Researcher: The target is chicken TBC1 domain family member 23 (TBC1D23): QLPADLRAKVWKIALNVVGKGDSLASWDGCLDLPEQSIIHKDCQELIDRLSVPEDEKSVLLLDIESVITFYCKSRNVKYSSCLGWIHLLRPLVHLRLPRSDLYNCFYAIMNKYIPRDCFLKGRPFHLFRLLLQYHEPELCSFLDTKKMTPDSYALNWLGSLFSYYCSTEVTQAIWDGYLQQA

The starting antibody Fv, numbered sequentially along each chain, is: VH: EVQLVQSGAEVKKPGESLKISCKGSGYSFTSYWIGWVRQMPGKGLEWMGIIYPGDSDTRYSPSFQGQVTISADKSITTAYLQWSSLKASDTAMYYCARLDWGDYGWFDPWGQGTLVTVSS VL: DIVMTQTPLSSPVTLGQPASISCRSSQSLVHSDGNTYLSWLQQRPGQPPRLLIYKISNRFSGVPDRFSGSGAGTDFTLKISRVEAEDVGVYYCMQATHFPLTFGGGTKVEIK

Predicted complex (target, then binder):
Amino acid sequence: QLPADLRAKVWKIALNVVGKGDSLASWDGCLDLPEQSIIHKDCQELIDRLSVPEDEKSVLLLDIESVITFYCKSRNVKYSSCLGWIHLLRPLVHLRLPRSDLYNCFYAIMNKYIPRDCFLKGRPFHLFRLLLQYHEPELCSFLDTKKMTPDSYALNWLGSLFSYYCSTEVTQAIWDGYLQQA
Amino acid sequence: EVQLVQSGAEVKKPGESLKISCKGSGYSFTSYWIGWVRQMPGKGLEWMGIIYPGDSDTRYSPSFQGQVTISADKSITTAYLQWSSLKASDTAMYYCARLDWGDYGWFDPWGQGTLVTVSS
Amino acid sequence: DIVMTQTPLSSPVTLGQPASISCRSSQSLVHSDGNTYLSWLQQRPGQPPRLLIYKISNRFSGVPDRFSGSGAGTDFTLKISRVEAEDVGVYYCMQATHFPLTFGGGTKVEIK
């Protein structure tokens, strides 16, 4: 729906991060978390799957790893691969944002749209399946035939804002519509 | 006109809780950082922390981490500075200020200040 | 933390004469984006601080042209070309390049 060359501007406005500035200015630059090797490995896997020039990959890897590291330090949260943050970052990375914009957008998405631990680990997944069955019974039936439980697919979808099971192009199309909703 | 109006002076005893406020008007409250600055009697300025009300991104000076809580309620365009247990050493003037971290890195405007006095 | 050292601590000045305030940082204030986020604030007696100068030398709106800022890297100066009675107060430098934000200790300008 959005022209690709305008998507970055529209998403920054929709996420209300234009005036936020360089939030990484308050970060010490150290990639020294106990789990840093896991963060690095996950970021490398994302970069390896991107269709970008090789000389850009090392800069982008540092940016993505810095974003995750700073977020963990800022929020006092331990990184885990199963949180799906790489899938949240993938659509943003394709926008070719400066590192500060990447972090600001990631933070805004995490705060505004990603359920906190109680959603991801609690009973809301059962309610989610009931609502899904009411509104999308064919999809719900398909998921049941694949023996996927609500907490498994809802966690991946809600934790990644629908990115986990979709191509970057499809995810960006979904986010174009979803983020523009007030 | 852009304004920050702070809550009135407070007199408290050690161990009591306190929450002071800073109400912004005349601008898009969710699109600028709000910072808190302490000035102890006869002393200089100390940055305590900042919050971006649009997404609640909150940053604390290491000296104040764990000592205070900074928060905002964007529905009433108000930022807060909060103590769970006041100490006599918290006696000071407290300012809020709007920070345009983006293009300029400056504080403008400043609130009028809230004097907090903590004594037994 | 970045230490901001101001000199002098007190600057008694004859009305109409210049005043010069120095601010030195413990590290370069040049940000990775090429900007230097060094500001000067004025606090008149009994009032909140107000912004005078941002990014070393840019005068904020409504600030008289007798105020000027200069410097680079770690050394910065605020000058008042002709001190007036209304300039009495404490002047602070502030850096926003590094975490956490830090202020200088202040310089009191007063009329002798």

Modeller: All structures and binding changes here are computed predictions, not laboratory measurements.

Researcher: What happens with heavy-chain G54I, D57V and W101M plus light-chain H31K?

Modeller: Predicted binding is far weaker, so the start remains the working design. There, heavy-chain D57 forms a salt bridge with target K20, and light-chain H31 hydrogen-bonds to target D22. Valine cannot make that bridge, but this candidate has no reliable placement, and no single replacement can be blamed.

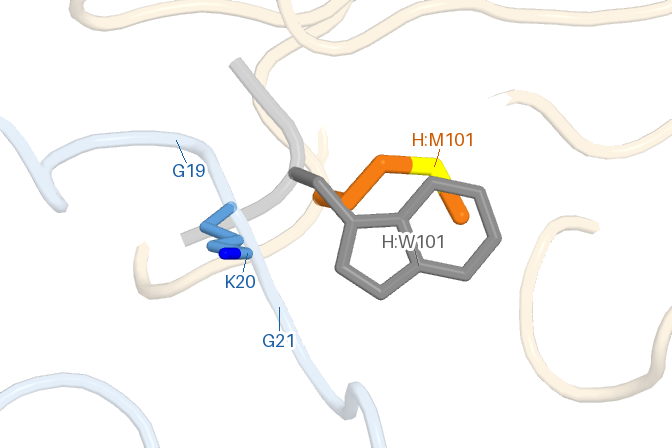
Heavy-chain W101M near target G19, K20 and G21, with the old side chain gray, the new one orange and target residues blue. Only one of the repeated predictions is pictured each time, with dashes for its possible hydrogen bonds; some don't hold up in repeat predictions, and the text doesn't count them.

Researcher: And heavy-chain T30S, S31H, Y52H and D57F?

Modeller: The calculation strongly disfavors them. Originally, heavy-chain T30, S31 and Y52 all hydrogen-bond to target N16. Disturbing these while removing an acid beside target K20 may be costly, though the new arrangement is too uncertain to interpret.

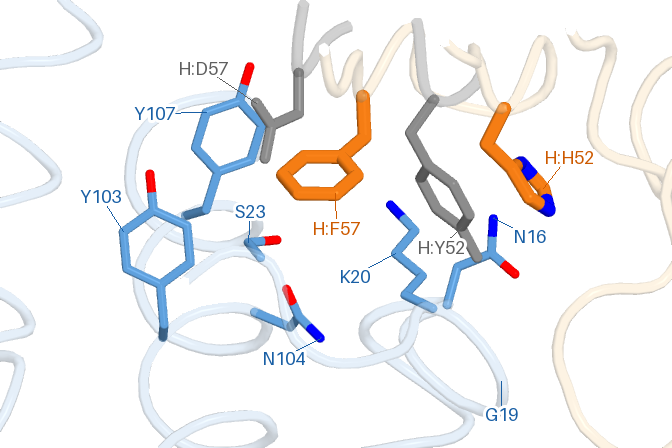
Heavy-chain D57F and Y52H with target N16, K20 and Y107.

Researcher: What about heavy-chain W101Y with light-chain D33E and H98R?

Modeller: Predicted binding is about the same, so none is kept. Heavy-chain W101 rests against target A25, whereas the smaller tyrosine only grazes target G19. Neither new light-chain residue makes a lasting contact.

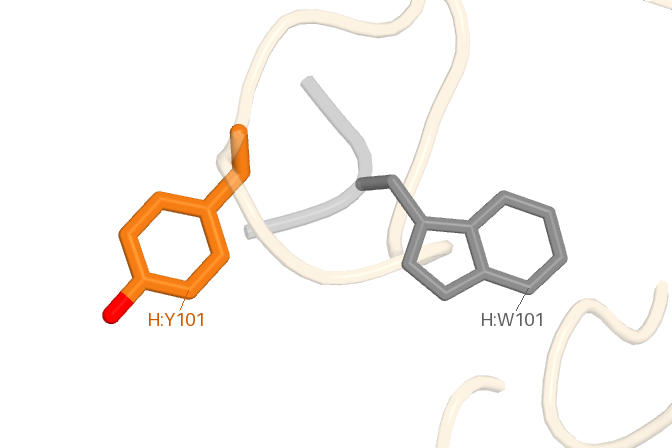
Heavy-chain W101Y, with no target residue close enough to draw.

Researcher: Suppose heavy-chain G54D, S56E and W101Y accompany light-chain S32R and D33E?

Modeller: This candidate is predicted to strengthen binding and becomes the working design. Where glycine only brushed target N16, heavy-chain D54 lies against it and forms a salt bridge with target K112. Heavy-chain Y101 meets target G21, and light-chain E33 gains a hydrogen bond to target S100. The new charge pair plausibly helps, although its effect is not isolated. One possible liability is light-chain R32, close to the likewise positive target R99.

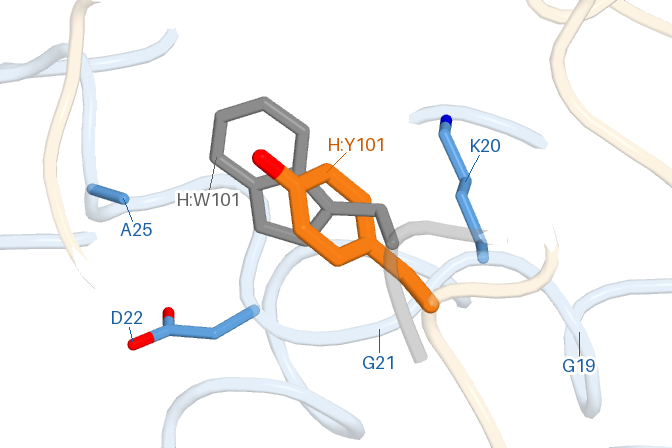
Heavy-chain W101Y with target K20, G21 and A25.

Researcher: How do heavy-chain I50M and light-chain H98R fare?

Modeller: They leave predicted binding essentially unchanged and are dropped. Heavy-chain position 50 has no steady target contact either way, and light-chain R98 merely skims target A25.

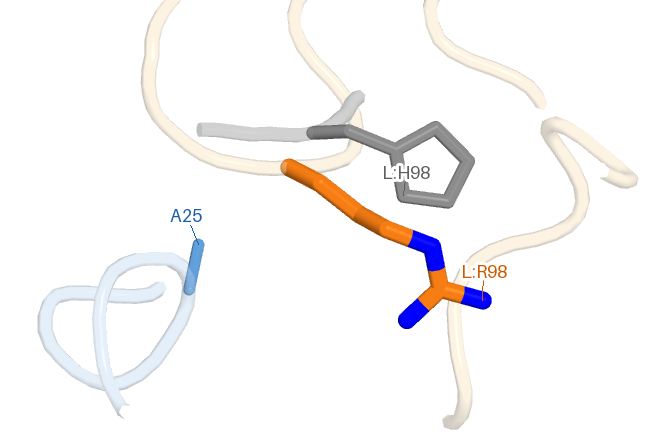
Light-chain H98R beside target A25.

Researcher: And heavy-chain T30S with S31Q?

Modeller: Predicted binding is weaker, so the working design stands. Heavy-chain Q31 still hydrogen-bonds to target N16, but S30 loses the backbone bond that threonine made there. Light-chain H31 also releases target D22, and heavy-chain R59 leaves target F70, suggesting that modest changes in this loop can shift the wider interface.

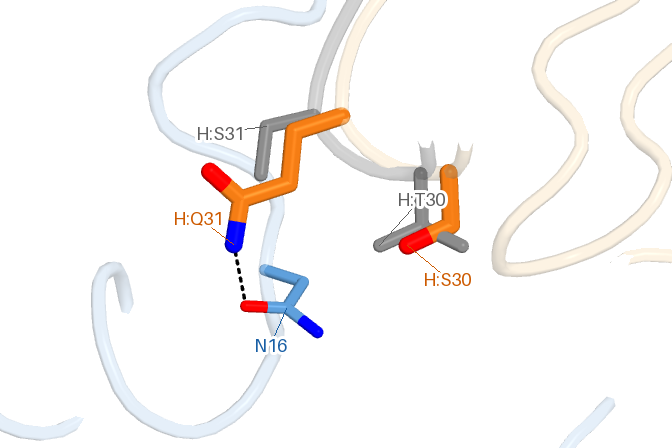
Heavy-chain S31Q and T30S near target N16.

Researcher: What do heavy-chain I50M and D103E with light-chain R32Y do?

Modeller: They are slightly favored by the calculation, and all carry forward. Light-chain Y32 leans on target D22, replacing the positive charge near target R99. Relieving that repulsion is a reasonable explanation, though the heavy-chain replacements could act without touching the target. Meanwhile, heavy-chain D54 adds packing against target K112, while heavy-chain D55 loses hold of target N111.

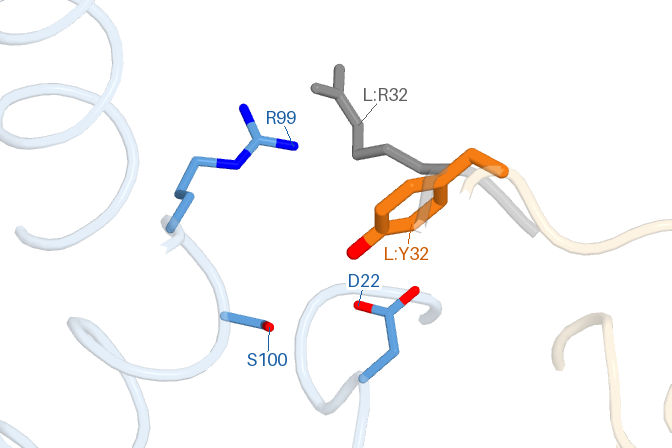
Light-chain R32Y with target D22, R99 and S100.

Researcher: What about heavy-chain Y52E alone?

Modeller: It is predicted to weaken binding greatly and is discarded. The tyrosine hydrogen-bonds to the backbone of target N16 and lies across target G19 and K20. Glutamate scarcely reaches N16 or K20, and hydrogen bonds from heavy-chain S31 and light-chain H31 disappear. A new salt bridge from heavy-chain E56 to target R116 does not compensate. Even beside a lysine, the ring's fit apparently matters more than another negative charge.

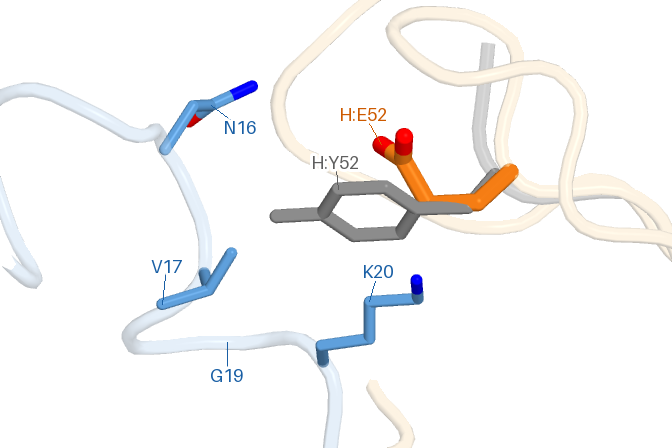
Heavy-chain Y52E with target N16, G19 and K20.

Researcher: And heavy-chain G105A with light-chain Y32W?

Modeller: The calculation is indifferent, so the working design stays. Light-chain W32 hydrogen-bonds to target D22 in place of tyrosine's packing, while heavy-chain A105 makes no steady contact. Heavy-chain D55 regains target N111, but some packing on target G19 and K112 goes, perhaps offsetting that.

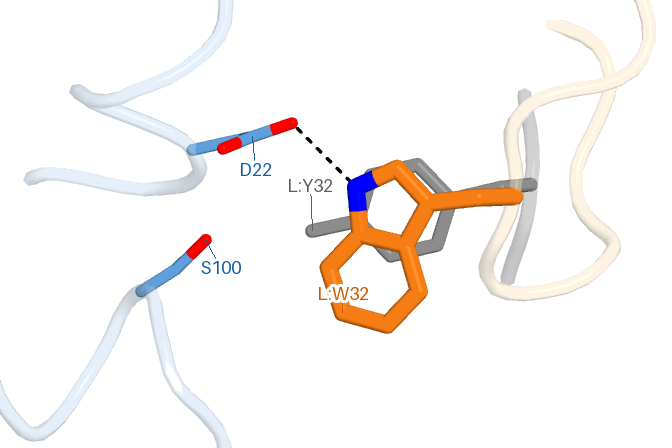
Light-chain Y32W near target D22 and S100.

Researcher: What if light-chain Y32W comes with heavy-chain S31D?

Modeller: Predicted binding again holds level, and neither is retained. Heavy-chain D31 preserves serine's hydrogen bond to target N16. The tryptophan bonds to target D22 and reaches target P98, but heavy-chain R59 loses target S23, so contacts seem mostly to be traded.

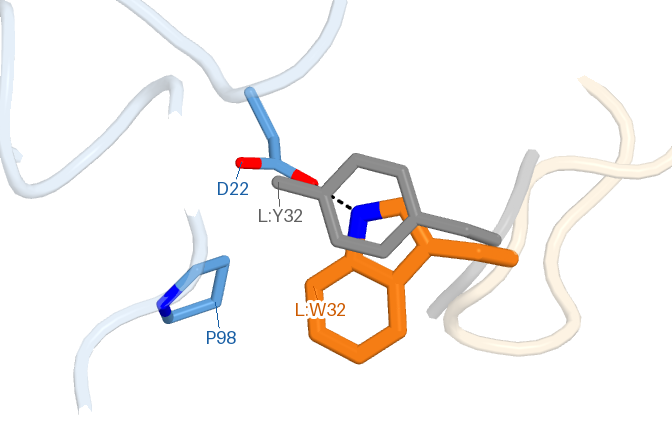
Light-chain Y32W beside target D22 and P98.

Researcher: And light-chain Y32W with heavy-chain G35A and W106Y?

Modeller: Predicted binding is slightly stronger, making this the working design. Light-chain W32 again hydrogen-bonds to target D22, an acid suited to its ring NH, and heavy-chain D55 recovers target N111. Neither heavy-chain replacement has steady target contact. Since the other tryptophan candidates are neutral, the gain belongs to the combination, and the contacts do not fully explain it.

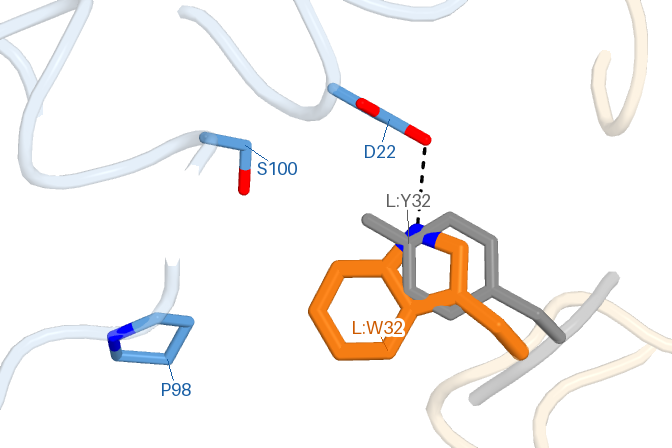
Light-chain Y32W with target D22, P98 and S100.

Researcher: How about heavy-chain T30D and Y106W plus light-chain Y37W?

Modeller: The calculation disfavors this candidate, which is set aside. Heavy-chain D30 keeps the backbone bond to target N16, and the other replaced positions remain without steady contact. Heavy-chain D54 loses a hydrogen bond to target N16, which may contribute, but the cause is unclear.

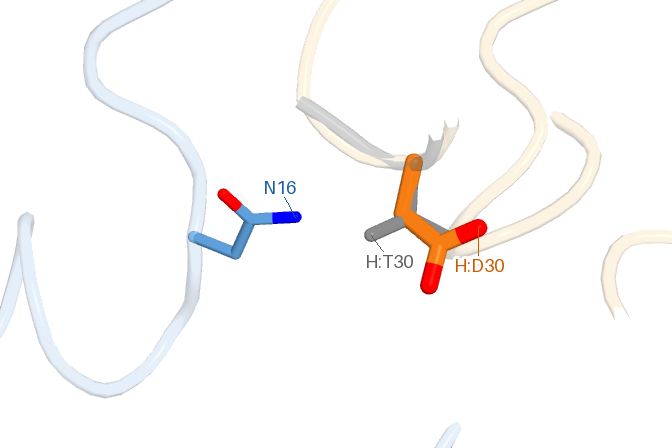
Heavy-chain T30D beside target N16.

Researcher: What follows from heavy-chain D57L, R59N and G102T?

Modeller: Predicted binding is much weaker, and none carries forward. Heavy-chain L57 still sits against target K20 and Y107 but cannot form the salt bridge. The shorter heavy-chain N59 keeps a hydrogen bond to target S26 while losing target S23 and F70. Heavy-chain T102 exchanges glycine's backbone bond with target G19 for one to target V18. Lost charge and reach probably matter, though their effects cannot be separated.

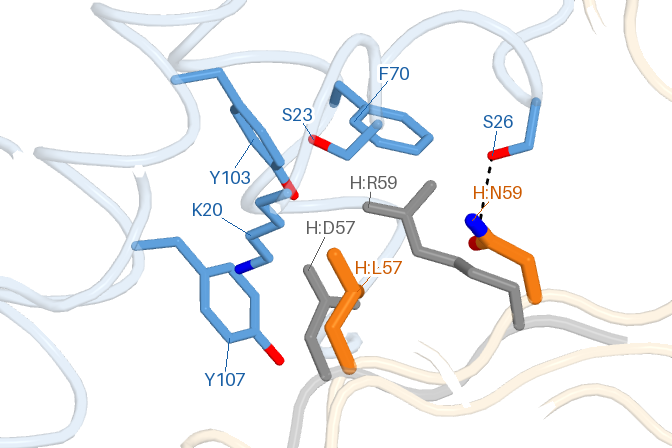
Heavy-chain D57L and R59N with target K20, S23, S26, F70 and Y107.

Researcher: And heavy-chain S31T and P109Y with light-chain S39N?

Modeller: These are predicted to weaken binding slightly and are not adopted. Heavy-chain T31 loses serine's hydrogen bond to target N16, perhaps because the added methyl group reorients its hydroxyl. The other replaced positions make no lasting contact before or after.

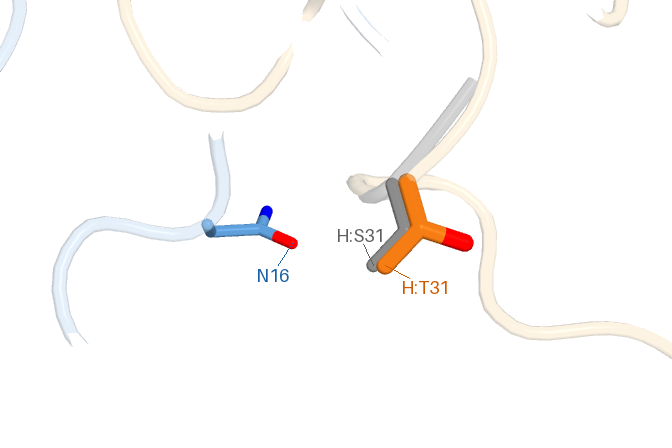
Heavy-chain S31T near target N16.

Researcher: Which design is best overall?

Modeller: It carries heavy-chain G35A, I50M, G54D, S56E, W101Y, D103E and W106Y, with light-chain S32W and D33E. Its predicted binding is far stronger than the start's, and its interface is modelled confidently.

Its sequence is: VH: EVQLVQSGAEVKKPGESLKISCKGSGYSFTSYWIAWVRQMPGKGLEWMGMIYPDDEDTRYSPSFQGQVTISADKSITTAYLQWSSLKASDTAMYYCARLDYGEYGYFDPWGQGTLVTVSS VL: DIVMTQTPLSSPVTLGQPASISCRSSQSLVHWEGNTYLSWLQQRPGQPPRLLIYKISNRFSGVPDRFSGSGAGTDFTLKISRVEAEDVGVYYCMQATHFPLTFGGGTKVEIK

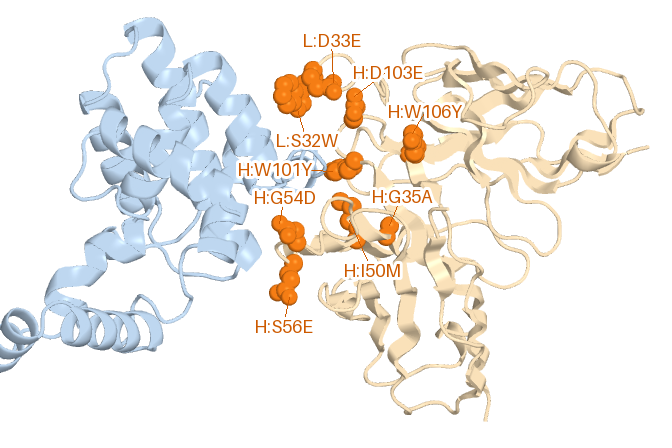
The whole final complex, with the target pale blue, the binder pale orange and side chains that differ from the start as orange spheres.

Researcher: What does this target want from a binder?

Modeller: The predictions favor surrounding target K20 with the aromatic heavy-chain W33, Y52 and Y101 and the acidic heavy-chain D55 and D57, with another acid at heavy-chain 54 for target K112. They favor keeping heavy-chain T30 and S31 hydrogen-bonded to target N16, and the long heavy-chain R59 reaching target S23, S26 and F70. For target D22, they prefer light-chain H31 alongside an uncharged aromatic at light-chain 32, avoiding a positive charge near target R99.

The clearest predicted penalty comes from exchanging heavy-chain Y52 for glutamate. Hydrophobic replacements of heavy-chain D57 and changes to heavy-chain T30 also appear only in disfavored candidates, though always alongside other replacements.